# Side-chain swaps in a minibinder against dephospho-CoA kinase

The target was dephospho-CoA kinase from Nitrososphaerota.

Target sequence: MTNRKKLICVTGLPGAGKSVFCEIGKRLNFKIIIMGNQIRKEVENRGLNNNSEILSKLMIELREKRGKNAIAEMCKDEIIKSNEKNIIIDGIRNIEEIELFKEIGEVKIILIKNTKEQRMKFLQERNRSDAPMNLDEFNARDKKELEVGLEEVMNISDIIIDNINLTKEEFEKKSELILNKFCE

Starting binder: RYRIRITLSPNSFTIRRRDDDGNEDVLEVHDLGDNAIVIIERNGRRRRRTIPADDVDEVIRAFIFEFIR

Predicted structure:
Amino acid sequence: MTNRKKLICVTGLPGAGKSVFCEIGKRLNFKIIIMGNQIRKEVENRGLNNNSEILSKLMIELREKRGKNAIAEMCKDEIIKSNEKNIIIDGIRNIEEIELFKEIGEVKIILIKNTKEQRMKFLQERNRSDAPMNLDEFNARDKKELEVGLEEVMNISDIIIDNINLTKEEFEKKSELILNKFCE
Amino acid sequence: RYRIRITLSPNSFTIRRRDDDGNEDVLEVHDLGDNAIVIIERNGRRRRRTIPADDVDEVIRAFIFEFIR
């Protein structure tokens, strides 16, 4: 018998649908922890520009100095102090982070997949300065994410959700249905 | 330990459950509005039912938790 937190670790390549899934979880009263927010807070505290290049550089620095699970360590207090038992964690990058979270809660890993074509379309529609300009840049970004440890996390996922050819609204409705089944 | 794969489609979704031995059970739910078609494939046997849409949640829960036992 355990009184542990249920930690739902959401993973997937950029553009797969993780942010939409988390947004629906928030609406359904899941606590949402975005691991990158720890880095964003540190960037702001240092007076640096809050963009993806600077965030990535700081993230690499912290992992080199404090270990591959450094960002997960920064999230521990928020998880432990939370009154919510059901917590979605977005931004998992490696197995060491998963192992740390297993020390403080019951972990379930959810992989969200979409087609390469749909992921590319969604990233381009965000119209951000960091959106891939072409296929080569898109593939390089995917390769970089996989090389930092994401592939190993994807390989041990407990649940895989294929987000196949859905509009954002359709994915939202299906996500709500799926999350309601996992709340119990 | 097992893995669940969920495939989403505009009018349906499929839940596949695979155990460590490679056995796979499949639940398909096809939305018809007031009703849904539920198809369960287990041990190579396929069963189809039409149920009220309001009952779909319980079928999904039973599929997920029943296979945990």

All structures and binding outcomes here were computed predictions, and none was measured in an experiment.

## p.Leu8Phe, p.Ser9Asp, p.Pro10Asn and p.Asp57Met

Much weaker binding was computed for this mutant than for the starting design, the first reference. The binder's Leu8 had nestled among target Ile161, Leu166, Phe171, Lys174 and Ile178, with Ser9 just grazing the surface. Its Pro10 had rested on target Leu166 and Glu170, and its Asp57 had formed a salt bridge with target Lys181. The mutant could not be placed reliably, and no single swap could be blamed.

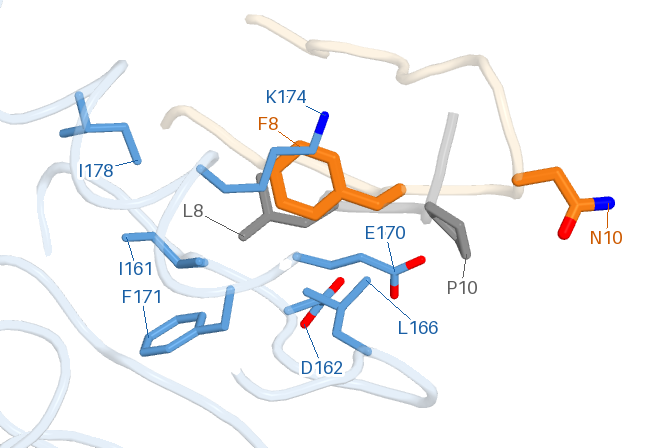
The p.Leu8Phe and p.Pro10Asn swaps, old side chains gray and new ones orange, with target Ile161, Leu166, Glu170 and Phe171 in blue. These views use one predicted model apiece and draw its polar contacts as dashes; some don't hold up in repeat predictions, and the text doesn't count them.

## p.Ile64Thr

The p.Ile64Thr swap was predicted to be favorable for binding. Threonine lay against target Phe182 from the binder's helix, as isoleucine had. Elsewhere, binder Ser9 gained a backbone hydrogen bond to target Lys174, while binder Ile6 lost touch with target Ile161. A smaller, more polar side chain may have let the helix settle differently, though the contacts gave no clear reason. This mutant became the reference.

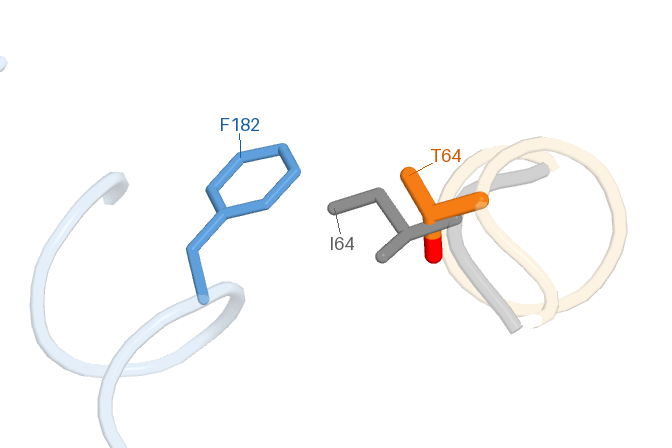
The p.Ile64Thr swap with target Phe182.

## p.Arg3Gln

With p.Arg3Gln, predicted binding stayed about level. In the binder's first strand, glutamine kept arginine's hydrogen bond to the backbone of target Ser157 and added contact with target Ile160, while binder Arg1 lost its salt bridge to target Asp158. A positive charge at position 3 seemed dispensable, but the swap was not kept.

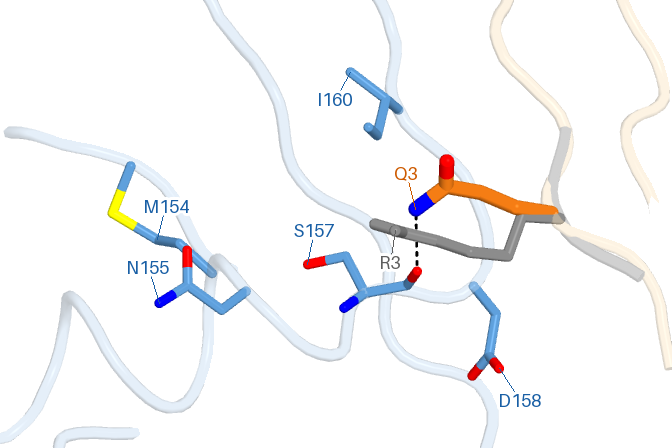
The p.Arg3Gln swap with target Ser157, Asp158 and Ile160.

## p.Ile4Asn, p.Arg5Tyr, p.Ile6Leu and p.Thr7Lys

The computed result for this mutant was far weaker binding. In the reference, this stretch of strand had paired backbone to backbone with target Asp158, Ile160 and Asp162. Its two isoleucines had touched target Phe182, while its Arg5 and Thr7 had made polar contacts with target Asp162. No dependable arrangement emerged for the mutant. Isoleucine and threonine branch at the beta carbon and favor strands, so replacing them together may have undermined the pairing.

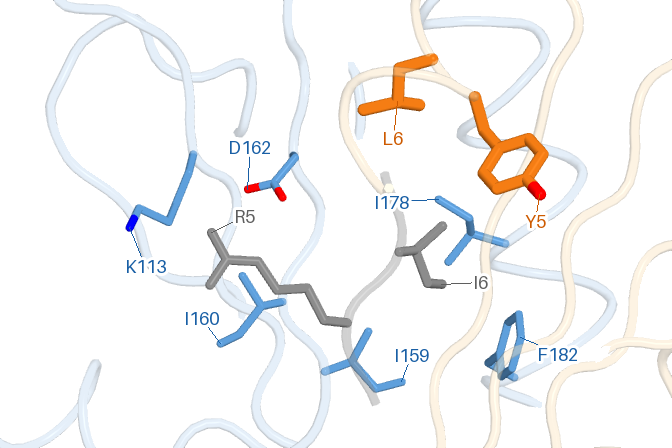
The p.Ile6Leu and p.Arg5Tyr swaps laid onto the reference pose, with target Lys113, Ile160, Asp162 and Ile178.

## p.Ile4Lys

The p.Ile4Lys swap was modelled as unfavorable for binding. Lysine preserved the backbone pairing but traded target Phe182 for Ile159 and came close to target Lys108. The binder shifted, gaining some contacts while its Ile6 also left target Phe182. Repulsion between the two lysines was a plausible cause.

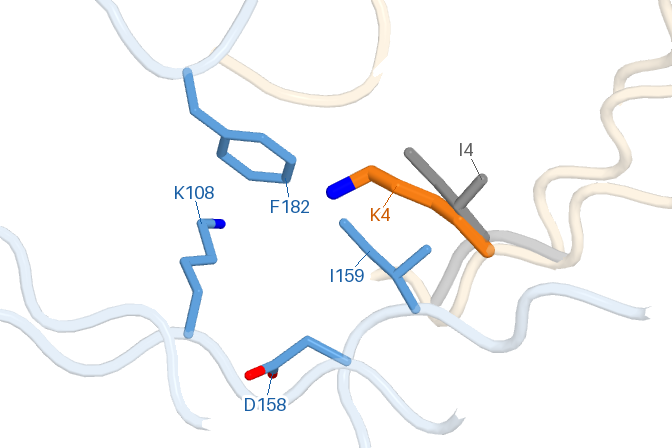
The p.Ile4Lys swap with target Lys108, Ile159 and Phe182.

## p.Arg3Phe, p.Leu8Tyr, p.Ser9Phe and p.Phe13Val

Predicted binding fell sharply with these swaps. Binder Phe3 and Phe9 exchanged hydrogen bonds for packing against target Ile160 and Ile164, respectively. Tyrosine at position 8 lost leucine's contacts with target Phe171 and Ile178, and valine in the second strand no longer reached target Leu177. Poorer nonpolar contact with the target helix may have mattered, but the individual effects could not be separated.

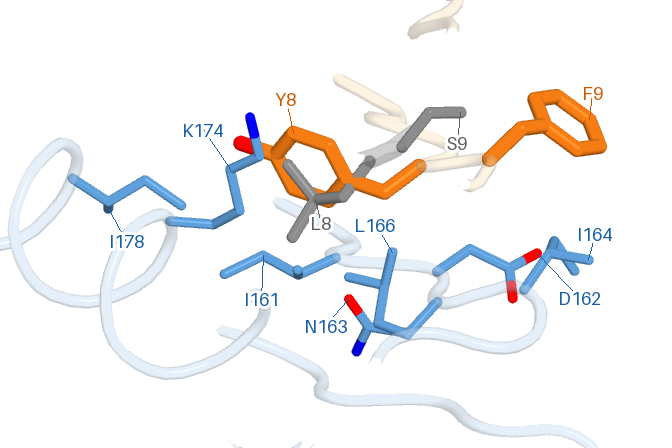
The p.Leu8Tyr and p.Ser9Phe swaps with target Ile161, Ile164, Leu166 and Lys174.

## p.Glu66Arg

Essentially unaltered binding was computed for p.Glu66Arg. Glutamate at this helix position had made no lasting contact, and arginine only brushed target Phe182. The charge reversal probably lay too far toward the edge of the interface to matter, and the reference stood.

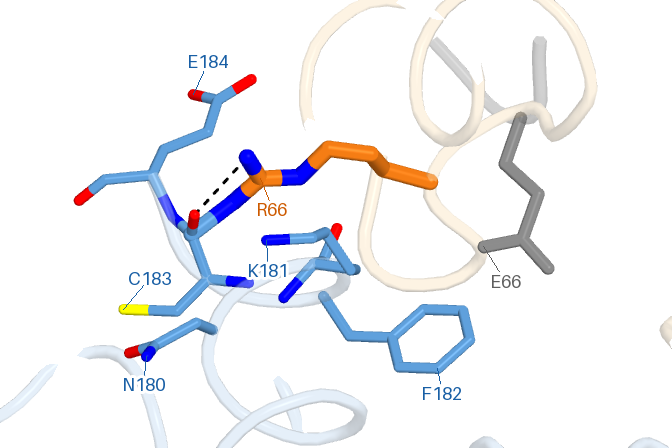
The p.Glu66Arg swap with target Lys181, Phe182 and Glu184, the old binder laid onto the new pose.

## p.Ser9Pro

The p.Ser9Pro swap was predicted to be highly unfavorable for binding. Serine's backbone had hydrogen-bonded to target Lys174, whereas the mutant found no convincing position on the target. Proline lacks an amide hydrogen and restricts the backbone, so it may have distorted the end of the strand beside binder Leu8.

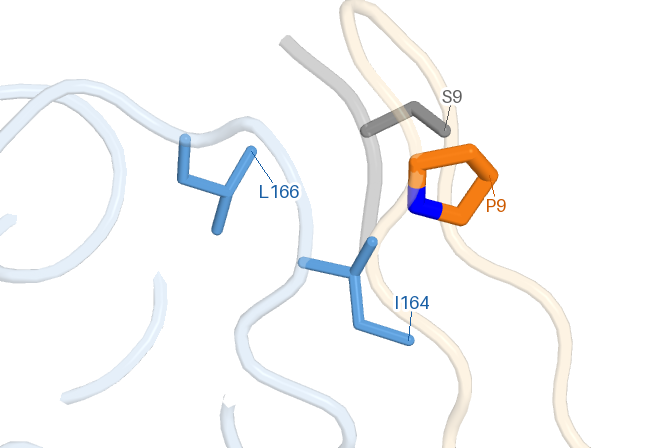
The p.Ser9Pro swap with target Ile164 and Leu166.

## p.Arg1His, p.Arg3His, p.Ile6Val and p.Leu8Trp

Modelled binding dropped steeply in this mutant. The histidines gave up a salt bridge to target Asp158 and a hydrogen bond to target Ser157. Valine kept the strand pairing but lost isoleucine's contacts with target Ile159, Ile178 and Phe182. Tryptophan retained leucine's neighbors, although the binder moved. Lost packing at position 6 and extra bulk at position 8 could both have contributed.

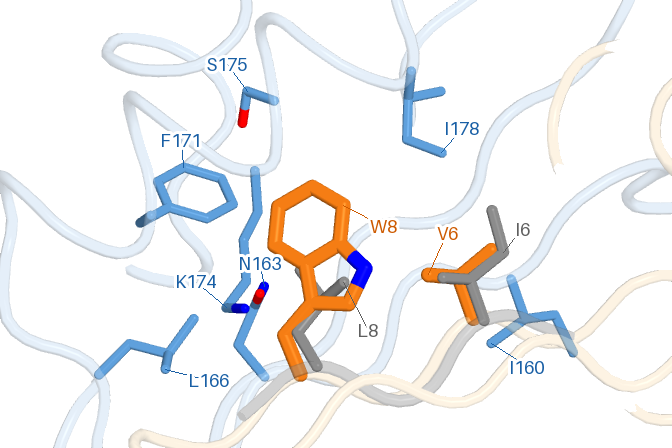
The p.Leu8Trp and p.Ile6Val swaps with target Ile160, Leu166, Phe171 and Ile178.

## p.Phe13Met

For p.Phe13Met, computed binding was about the same. Methionine reached from the second strand to target Leu177 just as phenylalanine had, suggesting that a flexible nonpolar chain could stand in for the ring. The swap was not carried forward.

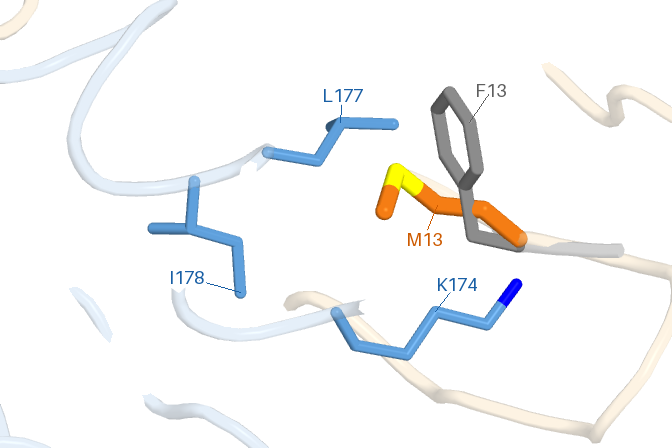
The p.Phe13Met swap with target Lys174, Leu177 and Ile178.

## p.Ser9Thr

The p.Ser9Thr swap was roughly neutral for predicted binding and was not adopted. The hydrogen bond to target Lys174 disappeared, as did the salt bridge from binder Asp57 to target Lys181. Among the gains, binder Leu8 paired with the backbone of target Ile164. The bond at position 9 thus appeared replaceable, which pointed to backbone shape as proline's problem.

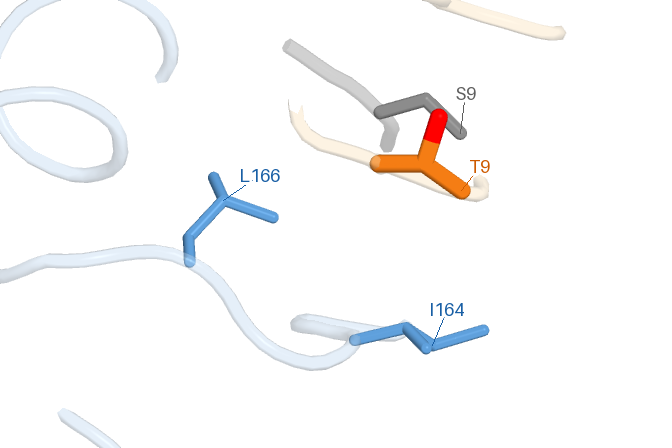
The p.Ser9Thr swap with target Ile164 and Leu166.

## p.Ile4Thr, p.Leu27Ala, p.Glu58Ala and p.Phe65Arg

Predicted binding rose greatly with these swaps. Binder Thr4 kept the strand pairing without touching target Phe182. In the helix, Arg65 formed a salt bridge with target Glu184, where phenylalanine had lacked a stable partner. Binder positions 27, in the third strand, and 58, in the helix, made no persistent target contact before or after.

The binder also repositioned: its Ile6 met target Ile161 while leaving Ile159 and Phe182, its Leu8 paired with target Ile164, and its Asp57 bridged to target Lys173. The new charge pairs and longer strand pairing may explain the gain, though no swap was tested alone. This mutant became the reference.

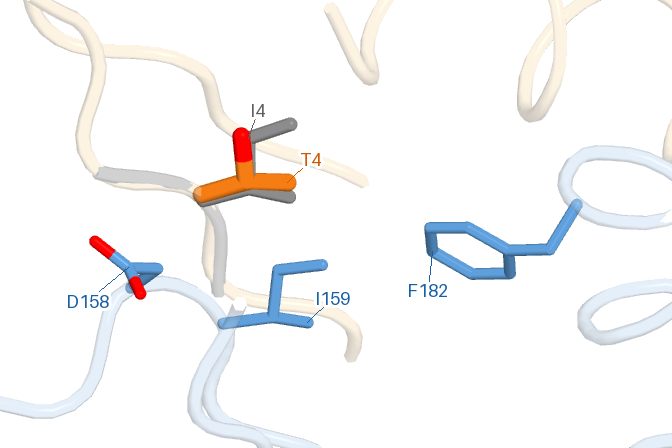
The p.Ile4Thr swap with target Asp158, Ile159 and Phe182.

## p.Leu8Trp

Weaker binding was computed for p.Leu8Trp alone. The backbone bonds survived, but the ring lay against target Lys174 and Leu177, abandoning target Ile161, Leu166, Phe171 and Ile178. Tryptophan was probably too large to sit comfortably in leucine's pocket.

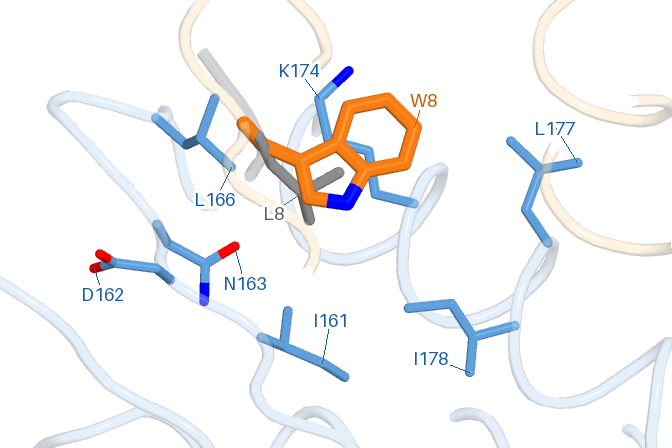
The p.Leu8Trp swap with target Ile161, Leu166, Lys174 and Leu177.

## p.Ile6Ala

The p.Ile6Ala swap was strongly unfavorable for modelled binding. Alanine still paired with the backbone of target Ile160 and Asp162, but its methyl group could not reach target Ile161 and Ile178. Strand pairing apparently needed the support of nonpolar packing here.

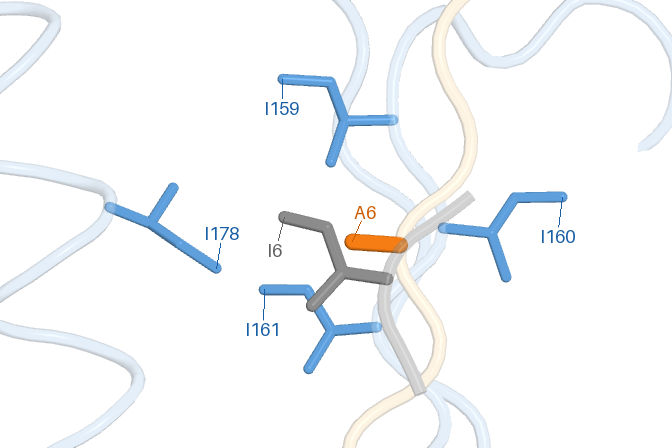
The p.Ile6Ala swap with target Ile160, Ile161 and Ile178.

## p.Leu8Phe

With p.Leu8Phe alone, predicted binding went far down. Phenylalanine retained most of leucine's neighbors but lost target Phe171 and the backbone bond to target Ile164. Binder Ile6, Asp57 and Thr64 also lost packing, suggesting that the rigid ring disturbed the fit beyond its own pocket.

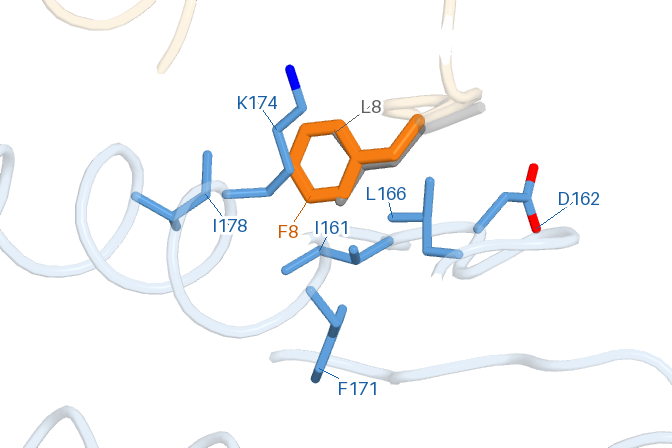
The p.Leu8Phe swap with target Ile161, Leu166, Phe171 and Ile178.

## p.Thr4Phe, p.Arg5Tyr, p.Arg61Phe and p.Ile68Trp

This mutant was computed to bind more weakly. Binder Phe4 gained contact with target Ile159 and Phe182, but position 5 lost its salt bridge to target Asp162, and helix position 61 let go of target Leu177. In the binder's tail, Ile68 had packed against target Ile159, Lys181 and Phe182, whereas tryptophan lay on target Lys6, Ile8, Glu106 and Lys108. The new aromatic contacts seemingly did not repay the losses, although no one swap could be singled out.

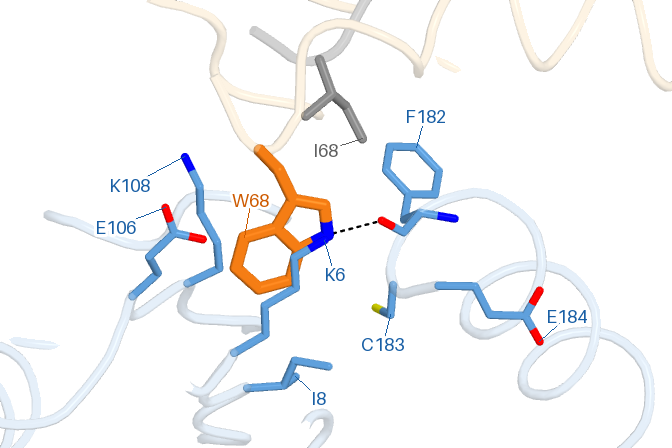
The p.Ile68Trp swap with target Lys6, Ile8, Glu106, Lys108 and Phe182, the old binder laid onto the new pose.

## The design with p.Ile4Thr, p.Leu27Ala, p.Glu58Ala, p.Ile64Thr and p.Phe65Arg

The best design carried these five swaps and was predicted to bind far better than the start, with a confidently modelled interface.

Final binder: RYRTRITLSPNSFTIRRRDDDGNEDVAEVHDLGDNAIVIIERNGRRRRRTIPADDVDAVIRAFTREFIR

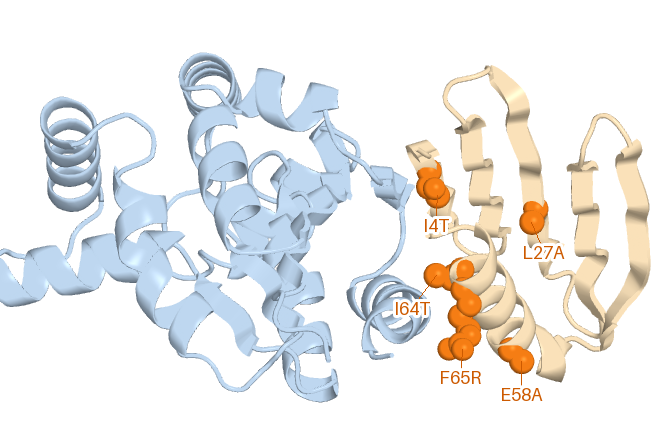
The final complex, with the target pale blue, the binder pale orange and the changed side chains as orange spheres.

The predictions favored a binder strand, spanning positions 4 to 8, paired with the target backbone from Asp158 to Ile164. Two aliphatic side chains anchored it: Ile6 against target Ile161 and Ile178, and Leu8 in the pocket that included target Leu166 and Phe171. Position 4 accepted beta-branched isoleucine or threonine, and position 13 accepted nonpolar phenylalanine or methionine.

Around this core, the predictions preferred threonine to isoleucine at binder position 64. The best design also packed its Ile68 against target Phe182 and matched charges, with binder Arg5, Asp57 and Arg65 facing target Asp162, Lys173 and Glu184, respectively, though none of these contacts was tested alone.

The predictions argued against aromatic rings at binder position 8, a shortened side chain at 6, proline at 9, and lysine at 4 beside target Lys108.